Substitutions in a nanobody against a Paenibacillus AraC family regulator

The target was an AraC family transcriptional regulator from Paenibacillus, possibly a single domain of it.

Target sequence: MFKKELQVTFTKYLTEKRIKRACELLRNTDCPIGEVSERTGYRDLFYFAKLFKKKMGCTPSEYRYDARPG

Starting nanobody, numbered sequentially along the chain: QVQLVESGGGLVQAGGSLRLSCAASGSTIRGYAMGWYRQAPGKQRDFLAVIDDGGYPNYADSVKGRFTISRDNAKNTAYLQMNSLKVEDTAVYYCAAANLAVDDETYWGQGTQVTVSS

Backbone model:
């Protein structure tokens, strides 16, 4: 069993949890995107936006818009 | 596309203050997040501050309390107020912009030199 495989799995798990929390904030609140980034552990909003798009296939703003009723 | 030009850099004594400006052209900054980074010789570019399109700011821990990012959409300009400057703040300072709604392309200015003397 390779230790590197466990570290990759742990890192992926942490990132997935942070992105899941970001999605919850985007759906359930009107928090500015900068606040969503901060509350999910990312001070650099540009980094957060790129990571979110990599994981979700869309920007945080697009996700919020598509998740909103109406 | 947006073009960014930094200004306001220069030589300042430690403990002093400077205000950097990032003037945008080619497009409005409305809808863009604006950020500031710096790079000292031989080092990687460091994140300093970002402000989203609605005005919510975030800061690197190393500058929080000393630096303030702001924006004036009517003047198409972002600012970085830098107080209590230290010799370690000596670097080239870069403005960045990205449209968070439609893509993730980041635009960069050419940089302005800030030199803090003891």

All structures here were modeled, so read every effect on binding as a prediction rather than a measurement.

The first design changed the binder's Val102 to Ile, Asp103 to Ser and Thr106 to Val, all in CDR3, and it would seem that this left predicted affinity higher. Thr106 had only grazed the target's Lys50, whereas valine, with a methyl in place of the hydroxyl, settled against the target's Phe46. Ile102 came just within reach of the target's Thr59, and Ser103 kept a faint contact there while losing one with the target's Lys53. The binder's unchanged Asp104 gained a backbone hydrogen bond to Lys50 and a contact with Lys53. Better burial of the phenyl ring may have helped, but no substitution could be credited alone. All three were carried forward, and this design became the reference for comparison.

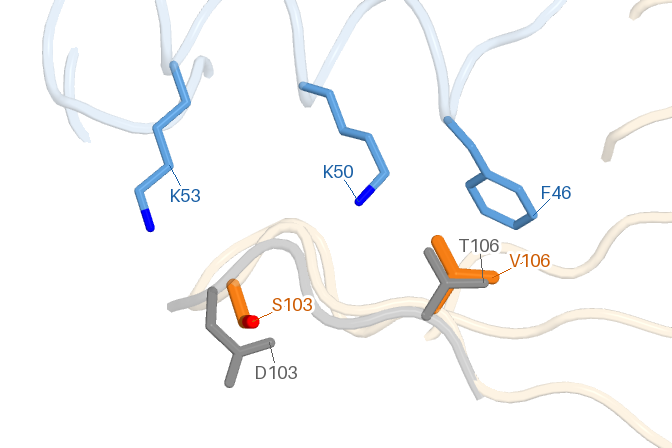
Asp103 to Ser and Thr106 to Val near the target's Phe46, Lys50 and Lys53, with old side chains in gray, new ones in orange and target residues in blue. Only one of the repeated predictions is pictured each time, with dashes for its possible hydrogen bonds; the description keeps to bonds found in a majority of the models.

Carrying Ala33 to Ser, Val50 to Ala and Tyr59 to Gly, the binder was predicted to bind about as well as the reference. Ser33 in CDR1 lay against the target's Phe46 as alanine had. In CDR2, the shorter Ala50 still reached the target's Leu45 but no longer Phe46, and position 59 stayed at the fringe of the target's Arg43. The binder's Asn58 shifted from the target's Glu38 and Arg43 toward Gly34, while the binder's Lys64 no longer sat near the like charge of Arg43. Lost packing and relieved repulsion may have canceled out. None of these substitutions was kept.

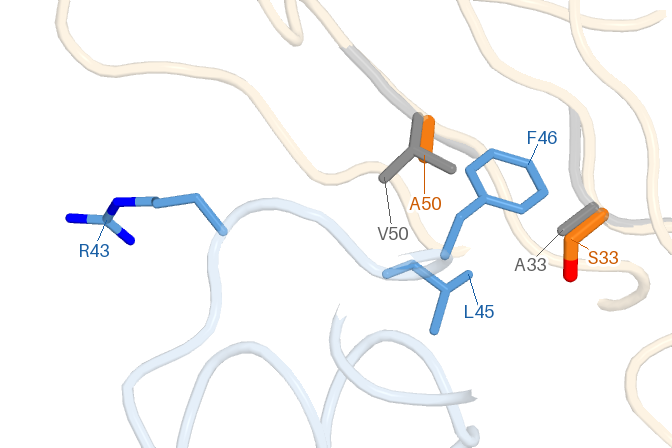
Val50 to Ala and Ala33 to Ser beside the target's Arg43, Leu45 and Phe46.

For the binder carrying Ala33 to Asp, the modeled association was disfavored relative to the reference. Aspartate touched the target's Leu45 as well as Phe46, but a carboxylate held against hydrophobic side chains gives up water with little in return, which probably outweighed the added contact. In CDR3, Leu100 also lost its contact with Phe46, and the backbone hydrogen bond to the target's Thr59 passed from Ala101 to Leu100. Alanine stayed.

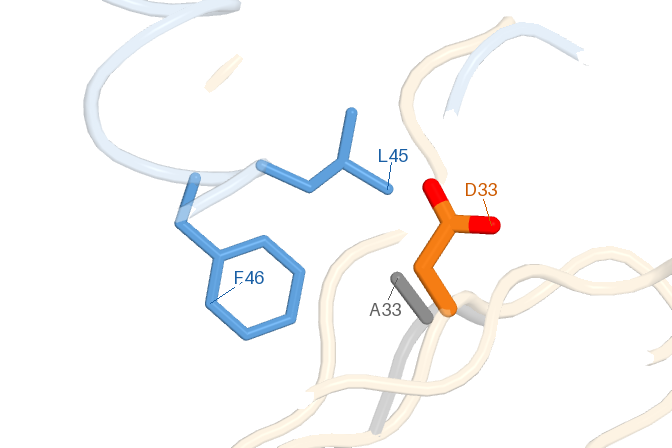
Ala33 to Asp beside the target's Leu45 and Phe46.

With Asp52 to Ile, Leu100 to Tyr and Asp104 to Gly applied, predicted binding was greatly reduced. In the reference, Asp52 hydrogen bonded to the backbone of the target's Gly34, Leu100 covered the target's Leu45, Phe46 and Ala49, and Asp104 met the target's Lys50 and Lys53. The variant docked differently, with Ile52 on the target's Thr9, Phe10 and Tyr13, Tyr100 on its Leu6 and Phe10, and the Gly104 backbone bonded to its Lys3. Disturbing CDR2 and CDR3 together apparently cost the binder its original site, and the design was dropped.

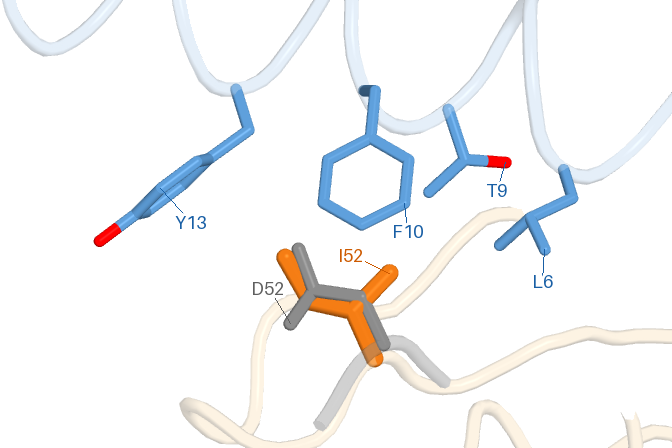
Asp52 to Ile, with the old binder laid onto the new pose, near the target's Leu6, Thr9, Phe10 and Tyr13.

Changing Gly54 to Ser seemed to leave computed affinity higher. This CDR2 glycine had made no lasting contact with the target, and serine just brushed the target's Pro32. So faint a contact hardly explained the gain. Serine allows fewer backbone conformations than glycine and may have steadied the loop between the binder's Asp52 and Tyr56, though that is an inference. This design became the new reference.

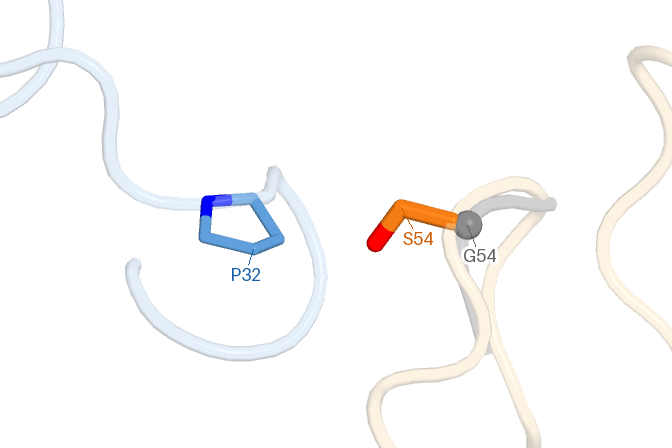
Gly54 to Ser beside the target's Pro32.

Carrying Ala98 to Gly, the binder was predicted to be about as strong as the reference. The methyl of this CDR3 alanine had rested on the target's Phe46. Glycine scarcely reached the ring, and the binder's Ala96 lost its contact with it too. A little empty space there was apparently tolerated, but it brought no benefit, and Ala98 was retained.

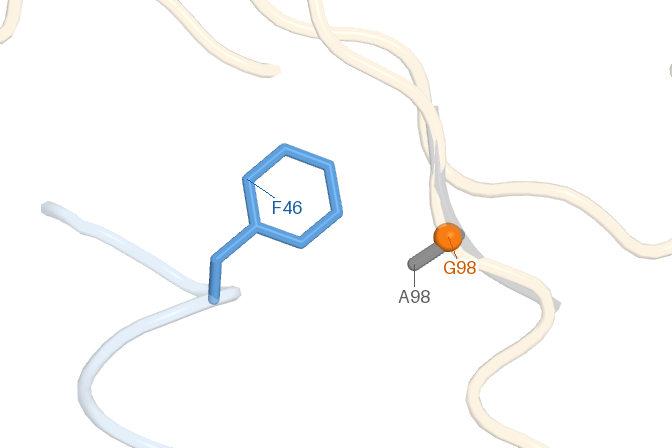
Ala98 to Gly beside the target's Phe46.

For the binder carrying Gly35 to Val, Asp52 to Thr and Tyr56 to Ser, the computed association was strongly disfavored, and the nanobody could not be placed reliably on the target. Tyr56 had spread across the target's Pro32, Gly34, Glu35 and Glu38 and hydrogen bonded to Glu38, a span that serine is too short to cover. Threonine may have broken the bond from Asp52 to the target's backbone, and valine added bulk where the binder's Gly35 had skimmed the target's Phe46. Any of these could have been responsible, and none was kept.

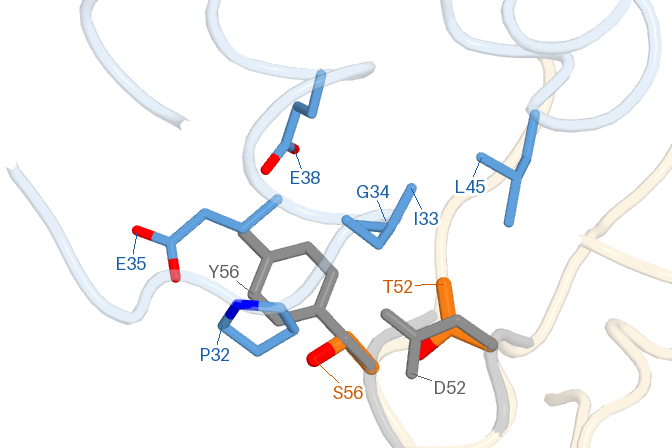
Tyr56 to Ser and Asp52 to Thr, with the variant laid onto the earlier pose, near the target's Pro32, Ile33, Gly34, Glu35, Glu38 and Leu45.

With Asp53 to Ser applied, binding was predicted to be maintained. Neither side chain at this CDR2 position made a persistent contact with the target, which probably explains why removing the charge mattered so little. The reference kept Asp53.

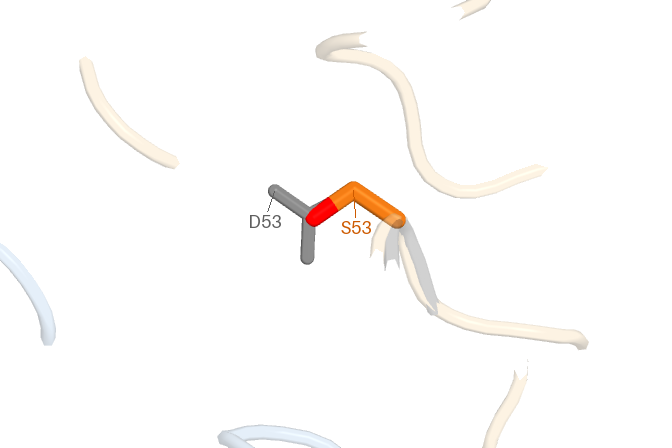
Asp53 to Ser, with no target residue close enough to be drawn.

Changing Asp52 to Tyr appeared to leave predicted affinity far lower, and no dependable binding mode emerged. Aspartate had sat against the target's Gly34 and hydrogen bonded to its backbone. Glycine lets a partner come close to the main chain, which suits a short polar group, so a large aromatic ring probably both lost the bond and failed to fit. As a lone substitution, this showed that position 52 was sensitive in its own right. Aspartate stayed.

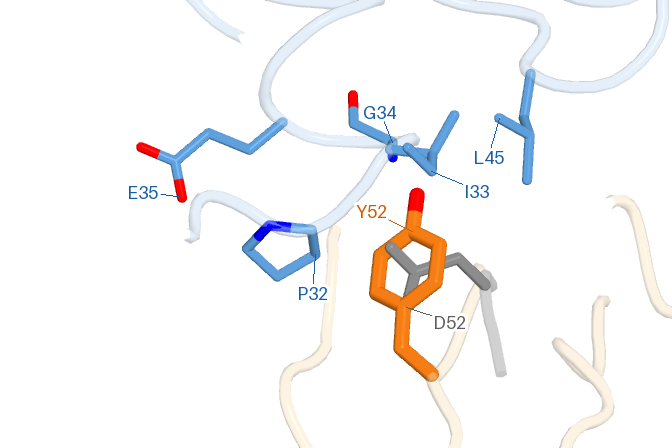
Asp52 to Tyr near the target's Pro32, Ile33, Gly34, Glu35 and Leu45.

Carrying Ala96 to Val, the nanobody was predicted to be a much weaker binder than the reference. Valine, at the base of CDR3, still met the target's Phe46, but contacts failed farther along the loop. Leu100 came off Phe46, and Ala101 and Asp104 lost their backbone hydrogen bonds to the target's Thr59 and Lys50, respectively. The likely reading was that the branched side chain overfilled the space around the ring and kept CDR3 from seating. The substitution was discarded.

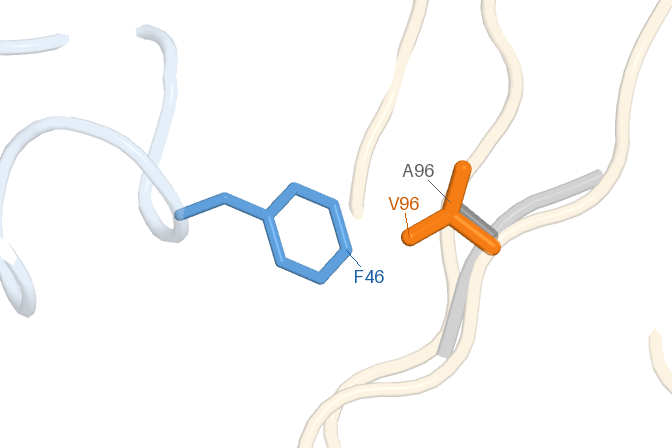
Ala96 to Val beside the target's Phe46.

For the binder carrying Gly35 to Arg, Tyr56 to Arg and Leu100 to Val, the modeled association was heavily disfavored, with no trustworthy placement on the target. Arginine at 56 might have complemented the target's Glu35 and Glu38, but it removed the flat ring lying over Pro32 and Gly34. Arg35 put a long, charged side chain where glycine had bordered the target's Phe46, and Val100 shortened the residue that had covered the target's Leu45, Phe46 and Ala49. These effects could not be separated, and the reference stood.

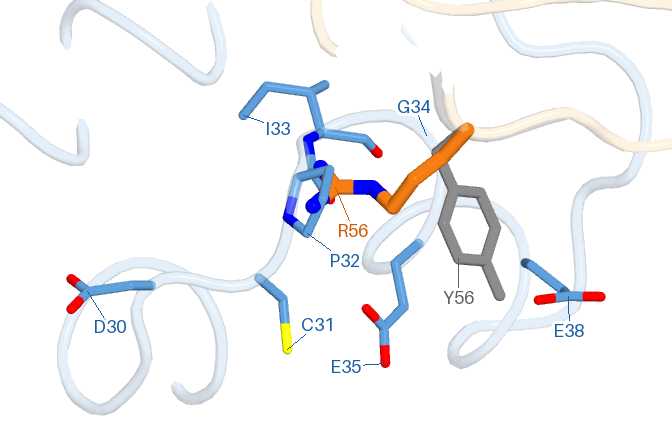
Tyr56 to Arg, with the variant laid onto the earlier pose, near target residues including Asp30, Pro32, Gly34, Glu35 and Glu38.

With Ala101 to Asp applied, computed binding was essentially maintained. The backbone hydrogen bond from this CDR3 position to the target's Thr59 survived, and the new side chain touched and hydrogen bonded to the target's Ser61. Such a bond often just replaces one to water, which may be why it yielded no clear gain. It was not carried forward.

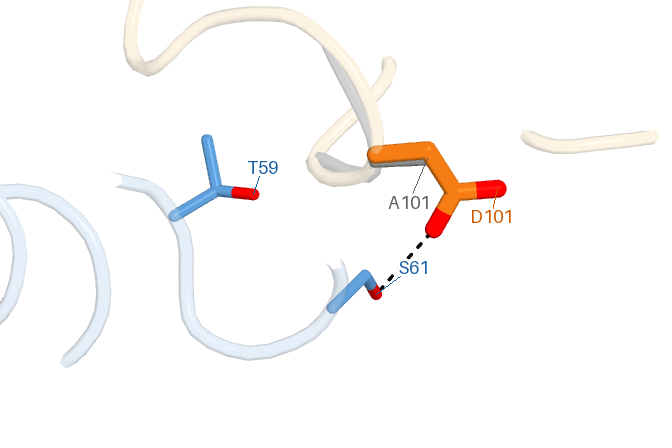
Ala101 to Asp beside the target's Thr59 and Ser61.

Changing Gly31 to Asn seemed to leave predicted affinity where it was. This CDR1 position had no stable contact with the target before or after, so the added amide presumably found no partner there. Glycine was retained.

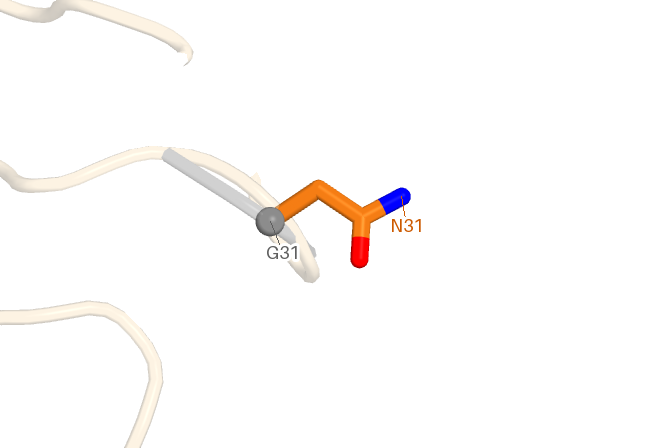
Gly31 to Asn, with no target residue near enough to be shown.

Carrying Ala97 to Val, the binder was expected to be no different in strength from the reference. Both side chains only skirted the target's Phe46. Neighboring residues in an extended strand point in opposite directions, so the extra bulk probably faced away from the ring, unlike that of valine at position 96. The reference kept Ala97.

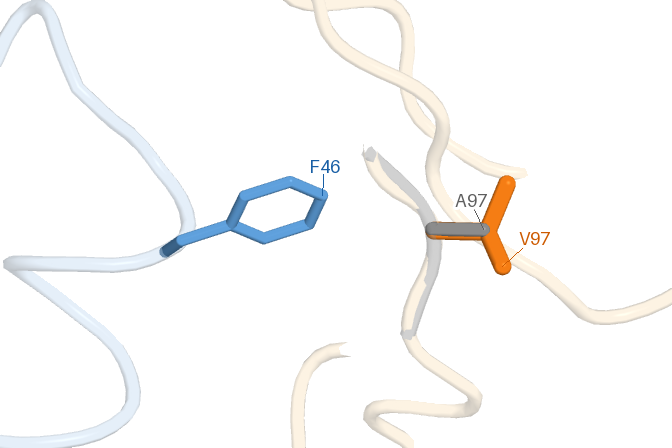
Ala97 to Val near the target's Phe46.

For the binder carrying Ala33 to Asn, Ser54 to Tyr and Tyr56 to Phe, the predicted association was strongly disfavored. Phe56 preserved the ring's contacts but lacked the hydroxyl that had bonded to the target's Glu38, while Tyr54 leaned more fully on the target's Pro32. Asn33 behaved much as aspartate had, pressing a polar group against the target's Leu45 and Phe46, and the bond to the target's Thr59 again moved from the binder's Ala101 to Leu100. Position 33 and the missing hydroxyl were both plausible causes, though Tyr54 could not be excluded. The design was dropped.

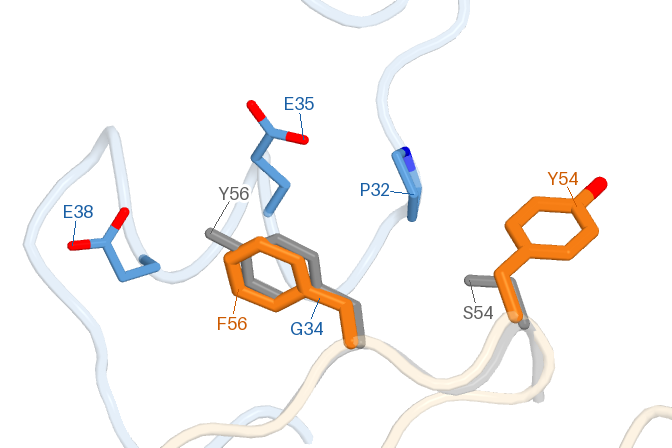
Tyr56 to Phe and Ser54 to Tyr beside the target's Pro32, Gly34, Glu35 and Glu38.

With Ser103 to Thr applied, modeled binding was maintained. Threonine, like serine, made only glancing contact with the target's Thr59. The binder's Asp104 lost its backbone hydrogen bond to the target's Lys50, suggesting that this bond alone was dispensable. Serine stayed.

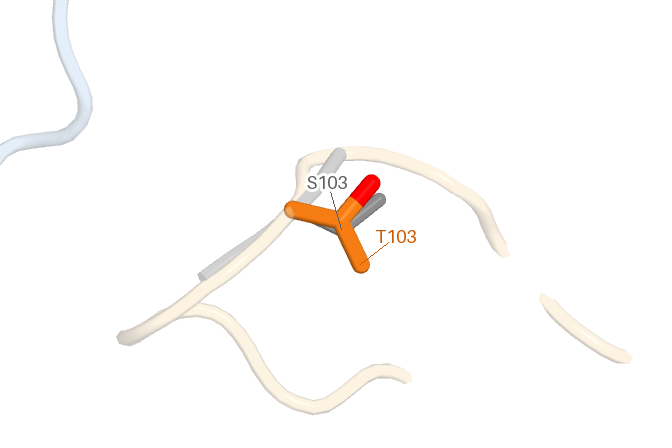
Ser103 to Thr, with no target residue close enough to appear.

The best design overall combined Gly54 to Ser, Val102 to Ile, Asp103 to Ser and Thr106 to Val. It was predicted to bind better than the starting nanobody, and its interface was modeled with confidence.

Final sequence: QVQLVESGGGLVQAGGSLRLSCAASGSTIRGYAMGWYRQAPGKQRDFLAVIDDSGYPNYADSVKGRFTISRDNAKNTAYLQMNSLKVEDTAVYYCAAANLAISDEVYWGQGTQVTVSS

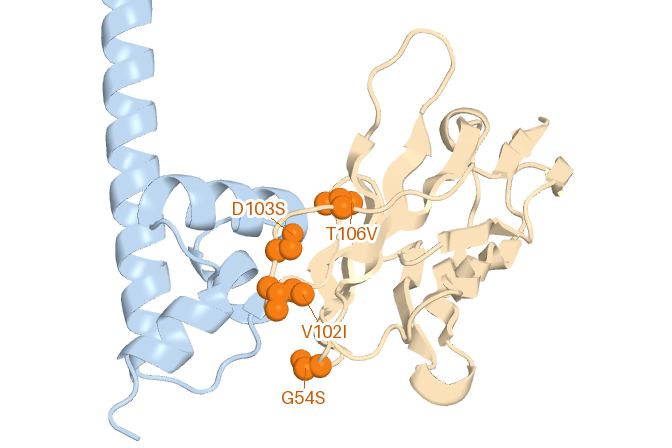
The whole final complex, with the target in pale blue, the binder in pale orange and the side chains that differ from the start as orange spheres.

Taken together, the predictions favored a snug, mostly nonpolar enclosure around the target's Leu45 and Phe46. The binder supplied it through small residues at 33, 96 and 98 and aliphatic ones at 50, 100 and 106. In CDR2, they favored short polar side chains, Asp52 and Asn58, bonded to the backbone of the target's Gly34, with Tyr56 offering both a ring for packing and a hydroxyl for the target's Glu38. The framework also took part, with Tyr37 bonding to the target's Asp44, Phe47 lying against its Arg43 and Asp44, and Asp61 forming a salt bridge with Arg43.

Binder positions 31, 53, 97, 101 and 103 tolerated the single substitutions tried, as did position 98 when trimmed. The predictions argued against extra bulk at 96, a negative charge at 33 and a large ring at 52. Replacing Gly35, Tyr56 or Leu100 also looked risky, although each was changed only alongside other substitutions.